Trials of a nanobody against a PadR family transcriptional regulator

The target is a bacterial PadR family transcriptional regulator, and the binder is a nanobody. Residues are numbered sequentially along each chain shown.

Target sequence: MSVKQYPSKHDFERGDSASGLSGRRRRGKLFDSAQFQLVLLRLIADHDRHGYELMRDIEERTGGNYVPSPGVVYPTLTLLVEMGLIAETDMSGSRKIFTITDAGRAKLAKHADQAQHLLSRIDSLRDKTSRADTTPVRRAMGNLREVLMSRLFRSDTTNKQILEAARIIDEAAGQIERLQLR

Starting nanobody: QVQLVESGGGVVQPGRSLRLSCAASGSTSSIIIMGWYRQAPGKQRELVASIVIEGGYTNYADSVKGRFTISRDNSKNTMYLQMNSLKPEDTAVYYCYARVGPDGPRRPGDYTTYWGQGTQVTVSS

Backbone model:
Amino acid sequence: MSVKQYPSKHDFERGDSASGLSGRRRRGKLFDSAQFQLVLLRLIADHDRHGYELMRDIEERTGGNYVPSPGVVYPTLTLLVEMGLIAETDMSGSRKIFTITDAGRAKLAKHADQAQHLLSRIDSLRDKTSRADTTPVRRAMGNLREVLMSRLFRSDTTNKQILEAARIIDEAAGQIERLQLR
Amino acid sequence: QVQLVESGGGVVQPGRSLRLSCAASGSTSSIIIMGWYRQAPGKQRELVASIVIEGGYTNYADSVKGRFTISRDNSKNTMYLQMNSLKPEDTAVYYCYARVGPDGPRRPGDYTTYWGQGTQVTVSS
Repeated sequence: MSVKQYPSKHDFERGDSASGLSGRRRRGKLFDSAQFQLVLLRLIADHDRHGYELMRDIEERTGGNYVPSPGVVYPTLTLLVEMGLIAETDMSGSRKIFTITDAGRAKLAKHADQAQHLLSRIDSLRDKTSRADTTPVRRAMGNLREVLMSRLFRSDTTNKQILEAARIIDEAAGQIERLQLR
Repeated sequence: QVQLVESGGGVVQPGRSLRLSCAASGSTSSIIIMGWYRQAPGKQRELVASIVIEGGYTNYADSVKGRFTISRDNSKNTMYLQMNSLKPEDTAVYYCYARVGPDGPRRPGDYTTYWGQGTQVTVSS
């Protein structure tokens, strides 16, 4: 979902109405629809697993640099079941496990080179500093939140100031998205 | 409750285009997937195209890839299916559908599916 999916949630825990729906919002997605489906399908082929395990596996592989949203993952899994590419196993009172079907294996075989390329791209996001401490980023985000709460979300704040703050945040997101991550 | 109303069906010659619309009303904020199924006489209902509301991820049946485009206008709660280069085998009743989750888009669960009444598309020379 591009950087906007994850950071937007953390940036505006308290009522962010901004969405990624401007048809351009982004070229910022890491995967298009077909690519994302293929990634999920490939990971399920390796091991039957729950939806949350898919998100955790991707987070672990990327060192936290990319984590797909539950609001994208779960509906996409539903579509893969609808297409007959994966199946659910009912768990009493619990989370569903997804397993690949013969049709799903056939689709993977047809796109095997692409699936491998996509996994390599995911692994490359971990980079050589996979043990990098994310504390500086977490701290900076906390500081931004505090500044917004204490300075900008006040009764005497003008619409002009709100729009300018939004522009600054959008610009920062764009610069982060364009970072050269080796 | 979600209500879906389709429009835009009709009779066209092969190679021509149609645009189907699906207007959603009711509790639309809980919709997580919208899309289209079709059913030709004597055949099972089949998925044509769908869109995941969060993220805008689209999916198409192999038989329509490159010819059909699904899109959505959030401001009007309306979904569209642009059908280009129509073939006789596209003849079917087209149904709009929406899936609604128990806690919105972020939780797995048994989704409730709502259907429109269908609109006929006939492609014949």

Every structure and every change in binding described here was computed, not measured.

1. Trial 1 was the substitution Arg106 to Leu, made in the starting design, which served as the first parent (the best design so far). Arg106 sits in CDR3, where it made only slight contact with the target's Pro70, Gly71 and Tyr74. The variant was predicted to bind worse, so the parent was kept. The new leucine could not be placed with confidence. Contacts as slight as those of Arg106 do not explain the drop, and the cause was left open.

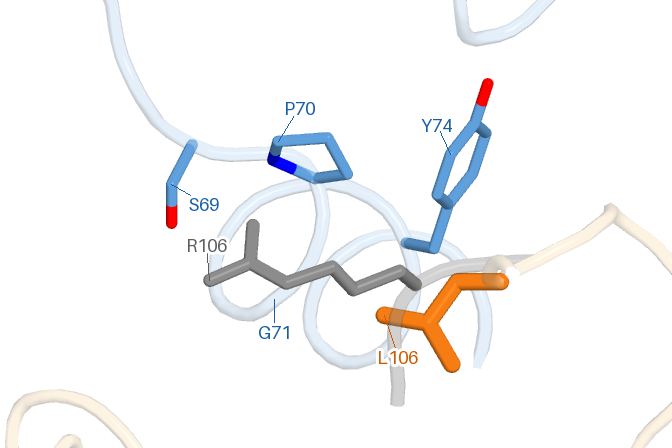
Close-up of Arg106 to Leu, with the old side chain in gray, the new one in orange and the target's Ser69, Pro70, Gly71 and Tyr74 in blue. Throughout, dashed lines are the polar contacts of just the one model drawn; the description keeps to bonds found in a majority of the models.

2. Trial 2 turned to CDR2 with the substitution Asn59 to Asp. In the parent, Asn59 rested against the target's Met83, on a helix. The variant came out far behind in the prediction, and the parent stayed in place. No reliable position emerged for the aspartate. Asparagine and aspartate are almost the same size, so the likelier problem is the added negative charge, which has nothing to gain from a nonpolar neighbor such as methionine.

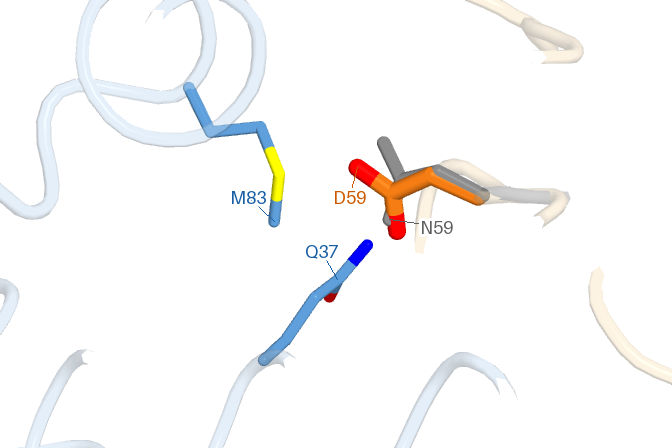
Close-up of Asn59 to Asp, laid onto the earlier design's pose, with the target's Gln37 and Met83.

3. Trial 3 was the substitution Ile33 to Val in CDR1. Ile33 packed against the target's Pro75, Thr78 and Leu79, a largely nonpolar patch of helix. With valine there, the modelled interaction got weaker, and the parent was retained. The model did not settle on a dependable placement for Val33. Valine is one carbon shorter than isoleucine, so it probably filled the space against this patch less fully.

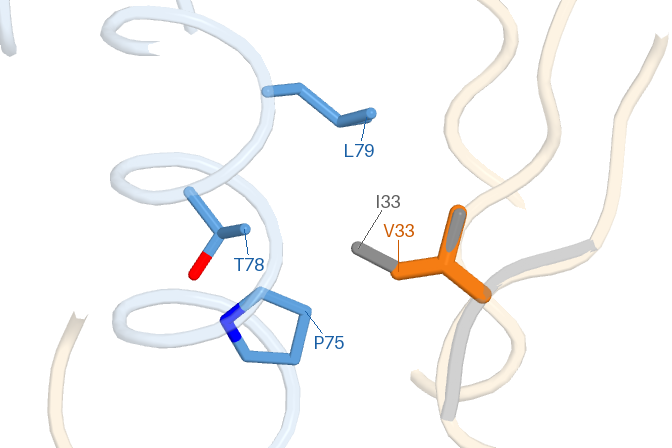
Close-up of Ile33 to Val, laid onto the earlier design's pose, with the target's Pro75, Thr78 and Leu79.

4. Trial 4 paired two substitutions, Ile33 to Val and Thr58 to Val. Ile33 had the packing just described, while Thr58, in CDR2, used its backbone to hydrogen-bond with the target's Ser33. The pair ranked worse than the parent and was not carried forward. Neither valine had a trustworthy position in the model. The loss of bulk at position 33 may again have contributed, since that substitution alone was also predicted to impair binding. What the change at 58 added, for good or ill, cannot be separated out.

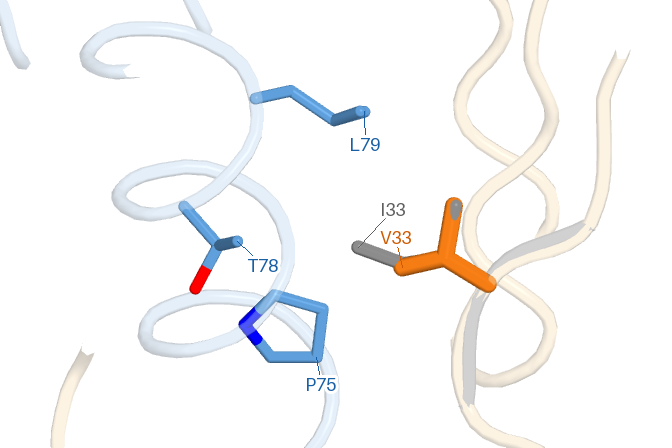
Close-up of Ile33 to Val from the double variant, laid onto the earlier design's pose, with the target's Pro75, Thr78 and Leu79.

5. Trial 5 was the substitution Arg99 to Tyr in CDR3. Arg99 packed against the target's Thr78 and formed a salt bridge with the target's Glu82. The tyrosine variant was predicted to bind far worse, and the parent remained unchanged. Tyr99 had no well-defined pose. A tyrosine side chain is large but uncharged, so it could not replace the salt bridge with Glu82, which is the probable reason for the loss.

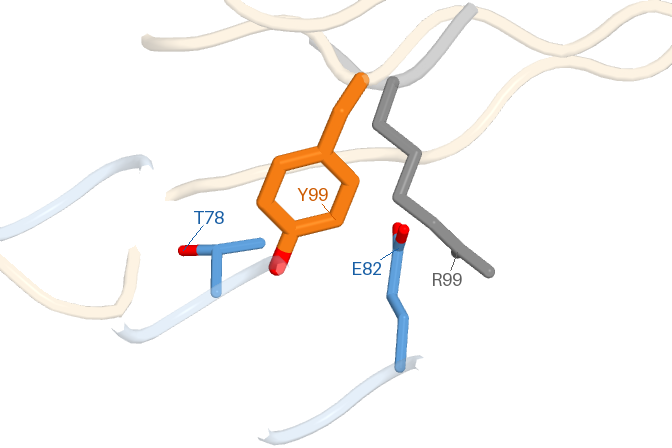
Close-up of Arg99 to Tyr, with the target's Thr78 and Glu82.

6. Trial 6 returned to position 59 with the substitution Asn59 to His. The asparagine's one listed contact was its packing on the target's Met83. This time the modelled interaction got much stronger, and the histidine variant became the new parent. His59 formed a hydrogen bond with the target's Gln37 and packed on the target's Leu79. Histidine offers both a flat ring and polar nitrogens, which probably let it serve a spot where polar and nonpolar target residues lie side by side.

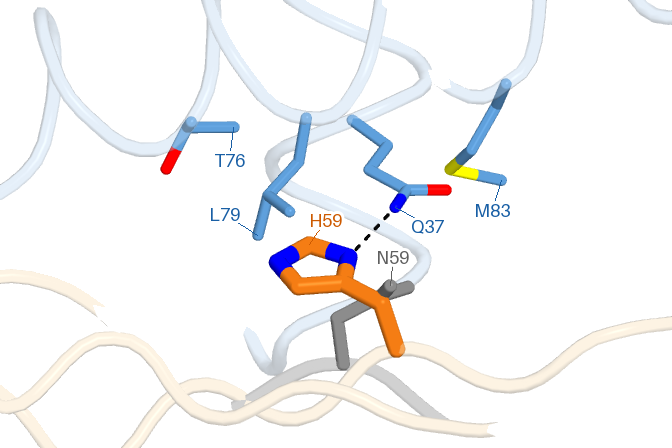
Close-up of Asn59 to His, with the target's Gln37, Thr76, Leu79 and Met83.

7. Trial 7 was the substitution Tyr57 to Gly in CDR2. Tyr57 packed on the target's Lys29, Ser33, Phe36 and Val72, and its side chain hydrogen-bonded to the backbone of the target's Phe31. The variant fell far behind the parent, which was kept. Position 57 was no longer modelled with confidence. Glycine has no side chain, so the packing and the side-chain hydrogen bond had nothing left to make them, and that likely accounts for the result.

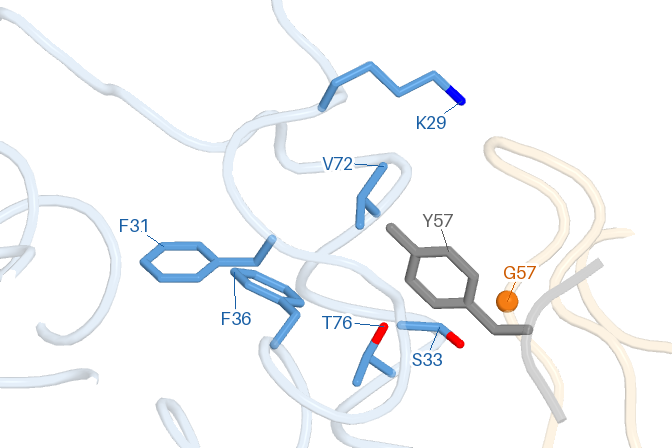
Close-up of Tyr57 to Gly, with the target's Lys29, Phe31, Ser33, Phe36, Val72 and Thr76.

8. Trial 8 was the substitution Tyr111 to Ser, late in CDR3. Tyr111 packed against the target's Thr78. The serine variant ranked far worse, leaving the parent as it was. Ser111 held no lasting contact with the target, and the whole pose shifted: the binder's Arg99 now packed on Thr78, while its Arg106 lost a hydrogen bond to the target's Ser69. Serine is small and lacks an aromatic ring, so it probably could not fill the place of the tyrosine.

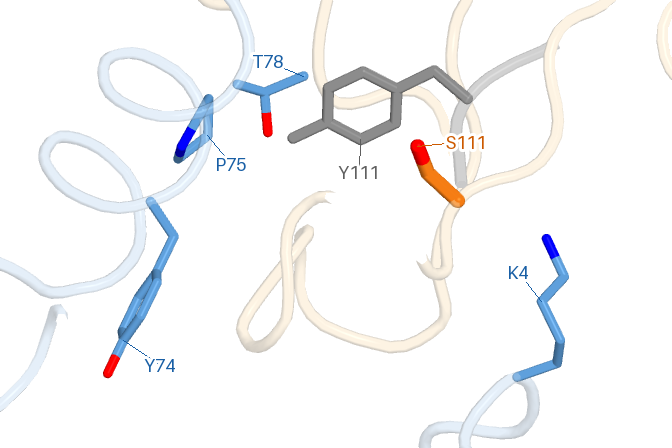
Close-up of Tyr111 to Ser, with the target's Lys4, Tyr74, Pro75 and Thr78.

9. Trial 9 was the substitution Arg99 to Lys. In this parent, Arg99 was modelled in a salt bridge with the target's Glu82. Lysine was predicted to improve binding, and the variant was carried forward as the new parent. Lys99 kept the salt bridge and also packed on the target's Thr78. Keeping the positive charge opposite Glu82 fits the result; the added packing may be why lysine came out ahead of arginine, though the contacts do not prove it.

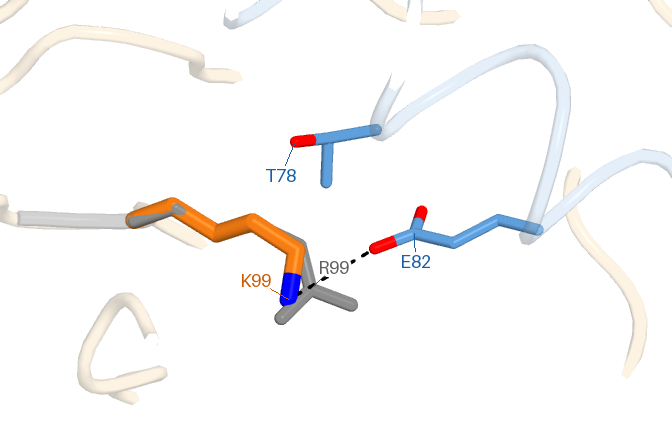
Close-up of Arg99 to Lys, with the target's Thr78 and Glu82.

10. Trial 10 was the substitution Tyr111 to Arg. The tyrosine was still packed on the target's Thr78. The prediction put the arginine variant far behind, and the parent held its place. Arg111 only grazed the target's Tyr74 and Thr78, and the binder sat differently. Its Tyr97 gained a hydrogen bond to the target's Glu82, and its Pro105 packed on the target's Tyr74 and Glu146, but Pro108 lost its packing on Tyr74 and Asp110 its salt bridge with the target's Lys96. Arginine is long yet not aromatic, so size alone probably does not substitute for tyrosine's ring here.

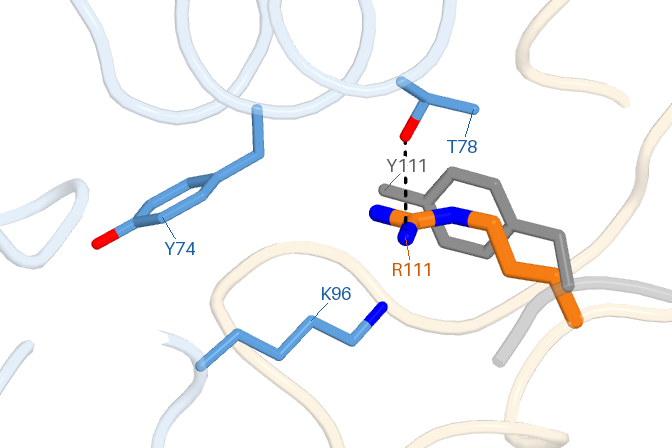
Close-up of Tyr111 to Arg, with the old binder laid onto the new pose and the target's Tyr74, Thr78 and Lys96.

11. Trial 11 combined two CDR3 substitutions, Arg106 to Ser and Tyr111 to Thr. In this parent, Arg106 formed a salt bridge with the target's Glu13 and packed on the target's Pro70, while Tyr111 packed on the target's Thr78. Together the changes were predicted to impair binding, and the parent was not replaced. Ser106 lay only lightly near Pro70 and Tyr74, Thr111 made no steady contact, and the pose shifted. The shift also separated the binder's Lys65 from the target's Lys107, two like charges that had been close. Loss of the aromatic ring at 111 is a plausible contributor, but the pair does not show how much each change mattered.

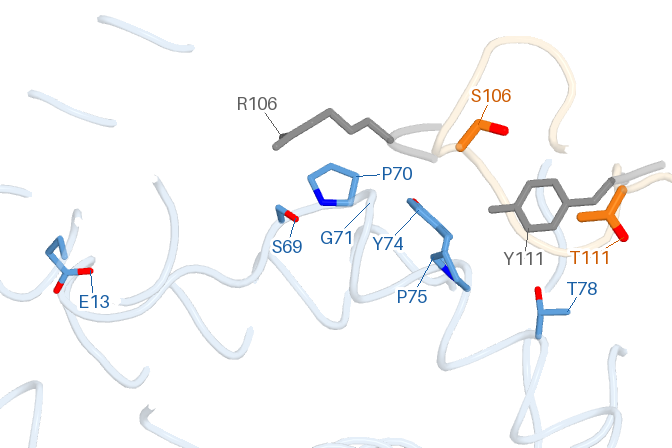
Close-up of Arg106 to Ser and Tyr111 to Thr, with the target's Glu13, Ser69, Pro70, Gly71, Tyr74, Pro75 and Thr78.

12. Trial 12 was the substitution Tyr97 to Asn in CDR3. Tyr97 lay at the margin of the interface, in light contact with the target's Leu79 and Glu82. The variant ranked about level with the parent, which was therefore kept. Asn97 had no stable contact, and the pose moved somewhat. Since the tyrosine had contributed little in the model, there was probably little to lose.

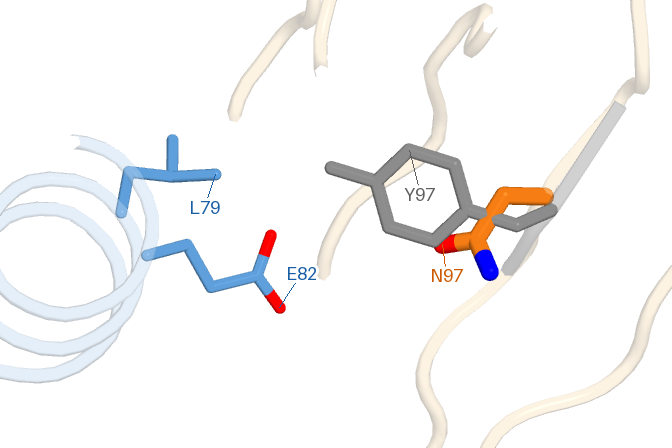
Close-up of Tyr97 to Asn, with the target's Leu79 and Glu82.

13. Trial 13 made two substitutions, Ile32 to Val in CDR1 and His59 to Tyr in CDR2. Ile32 packed on the target's Pro75; His59 hydrogen-bonded to the target's Gln37 and packed on Gln37 and Leu79. The double variant came out ahead in the prediction and became the new parent. Val32 still packed on Pro75. Tyr59 packed on Gln37, Thr76 and Leu79 and hydrogen-bonded to Thr76. Elsewhere, the binder's Tyr111 added packing on Pro75, and Lys65 no longer sat close to the target's Lys107. The larger ring of Tyr59, with its wider contacts, may have helped, but the two changes were not tested apart.

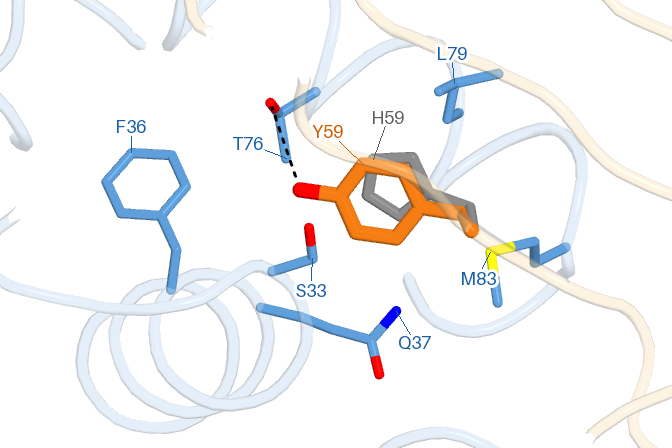
Close-up of His59 to Tyr, with the old binder laid onto the new pose and the target's Ser33, Phe36, Gln37, Thr76, Leu79 and Met83.

14. Trial 14 was the substitution Gly55 to Asp in CDR2. Gly55 has no side chain, and its backbone hydrogen-bonded to the target's Lys29. The aspartate variant was predicted to bind far worse, so the parent stood. The binder took up a different pose, in which Asp55 had no steady contact with the target. An acidic group might have been expected to suit a nearby lysine, but the bulk of any side chain at this close backbone contact was probably the greater problem.

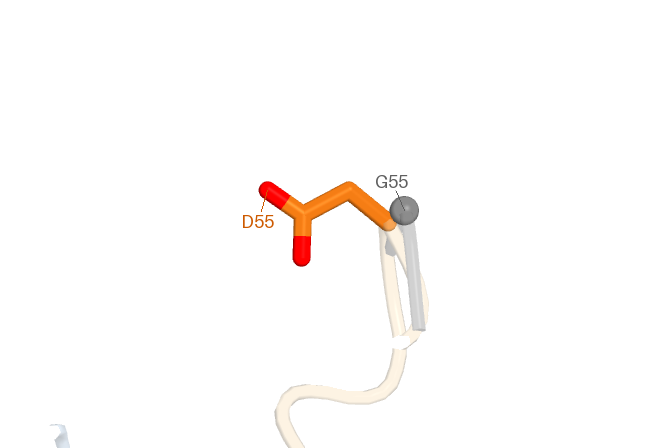
Close-up of Gly55 to Asp, with the old binder laid onto the new pose and no target residue close enough to be drawn.

15. Trial 15 was the substitution Arg106 to Gly. In this parent, Arg106 made only light contact with the target's Tyr74 and Glu146. The prediction showed no real difference, and the parent was kept. Gly106 lay lightly against the target's Pro70, Gly71 and Tyr74, and the binder's Lys65 was again near the target's Lys107. The arginine side chain was probably contributing little by this stage.

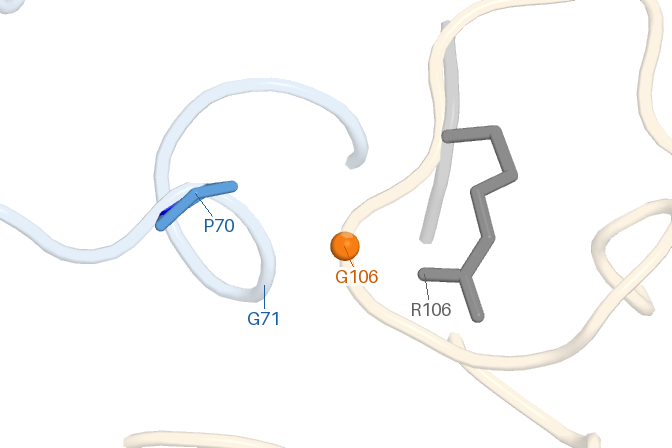
Close-up of Arg106 to Gly, with the old binder laid onto the new pose and the target's Pro70 and Gly71.

The best design overall was the variant from trial 13. It differs from the starting nanobody by Ile32 to Val, Asn59 to Tyr and Arg99 to Lys, and is predicted to bind far better.

Final nanobody: QVQLVESGGGVVQPGRSLRLSCAASGSTSSIVIMGWYRQAPGKQRELVASIVIEGGYTYYADSVKGRFTISRDNSKNTMYLQMNSLKPEDTAVYYCYAKVGPDGPRRPGDYTTYWGQGTQVTVSS

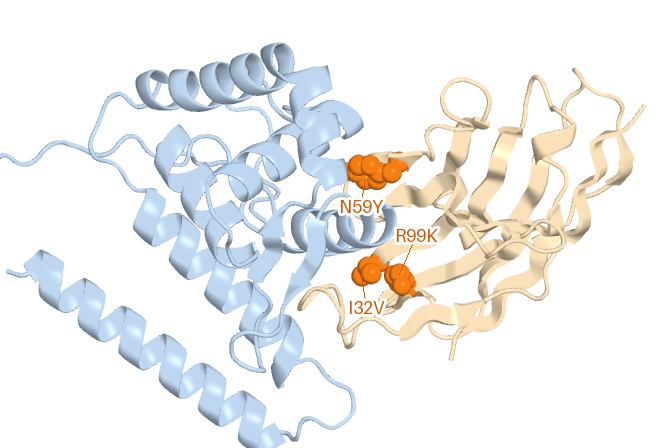
The whole final complex, with the target in pale blue, the binder in pale orange and the side chains that differ from the start as orange spheres.

What the predictions favor for this target is a binder that covers the helix from Pro75 to Met83 with nonpolar and aromatic side chains and meets Glu82 with a positive charge. Position 59 responded most usefully: a ring that can also hydrogen-bond, histidine or tyrosine, was favored there, while aspartate was strongly disfavored. Tyrosine's edge over histidine remains tentative, because Ile32 to Val came with it. Position 99 calls for a positive charge, with lysine ahead of arginine and uncharged tyrosine far behind. Position 33 favors the fuller isoleucine over valine.

Tyrosine looks important at 57, where removing the side chain was costly, and at 111, where serine and arginine both fell far behind and threonine was tried only alongside a change at 106. Position 55 is best left as glycine, at least in preference to aspartate. Positions 97 and 106 appear more tolerant: asparagine at 97 and glycine at 106 changed little, though leucine at 106 ranked worse in the starting design. The binder's Glu54 and Tyr37 also hydrogen-bond to the target in the final model, with Ser69 and Glu82 respectively, but neither was varied, so their importance is untested.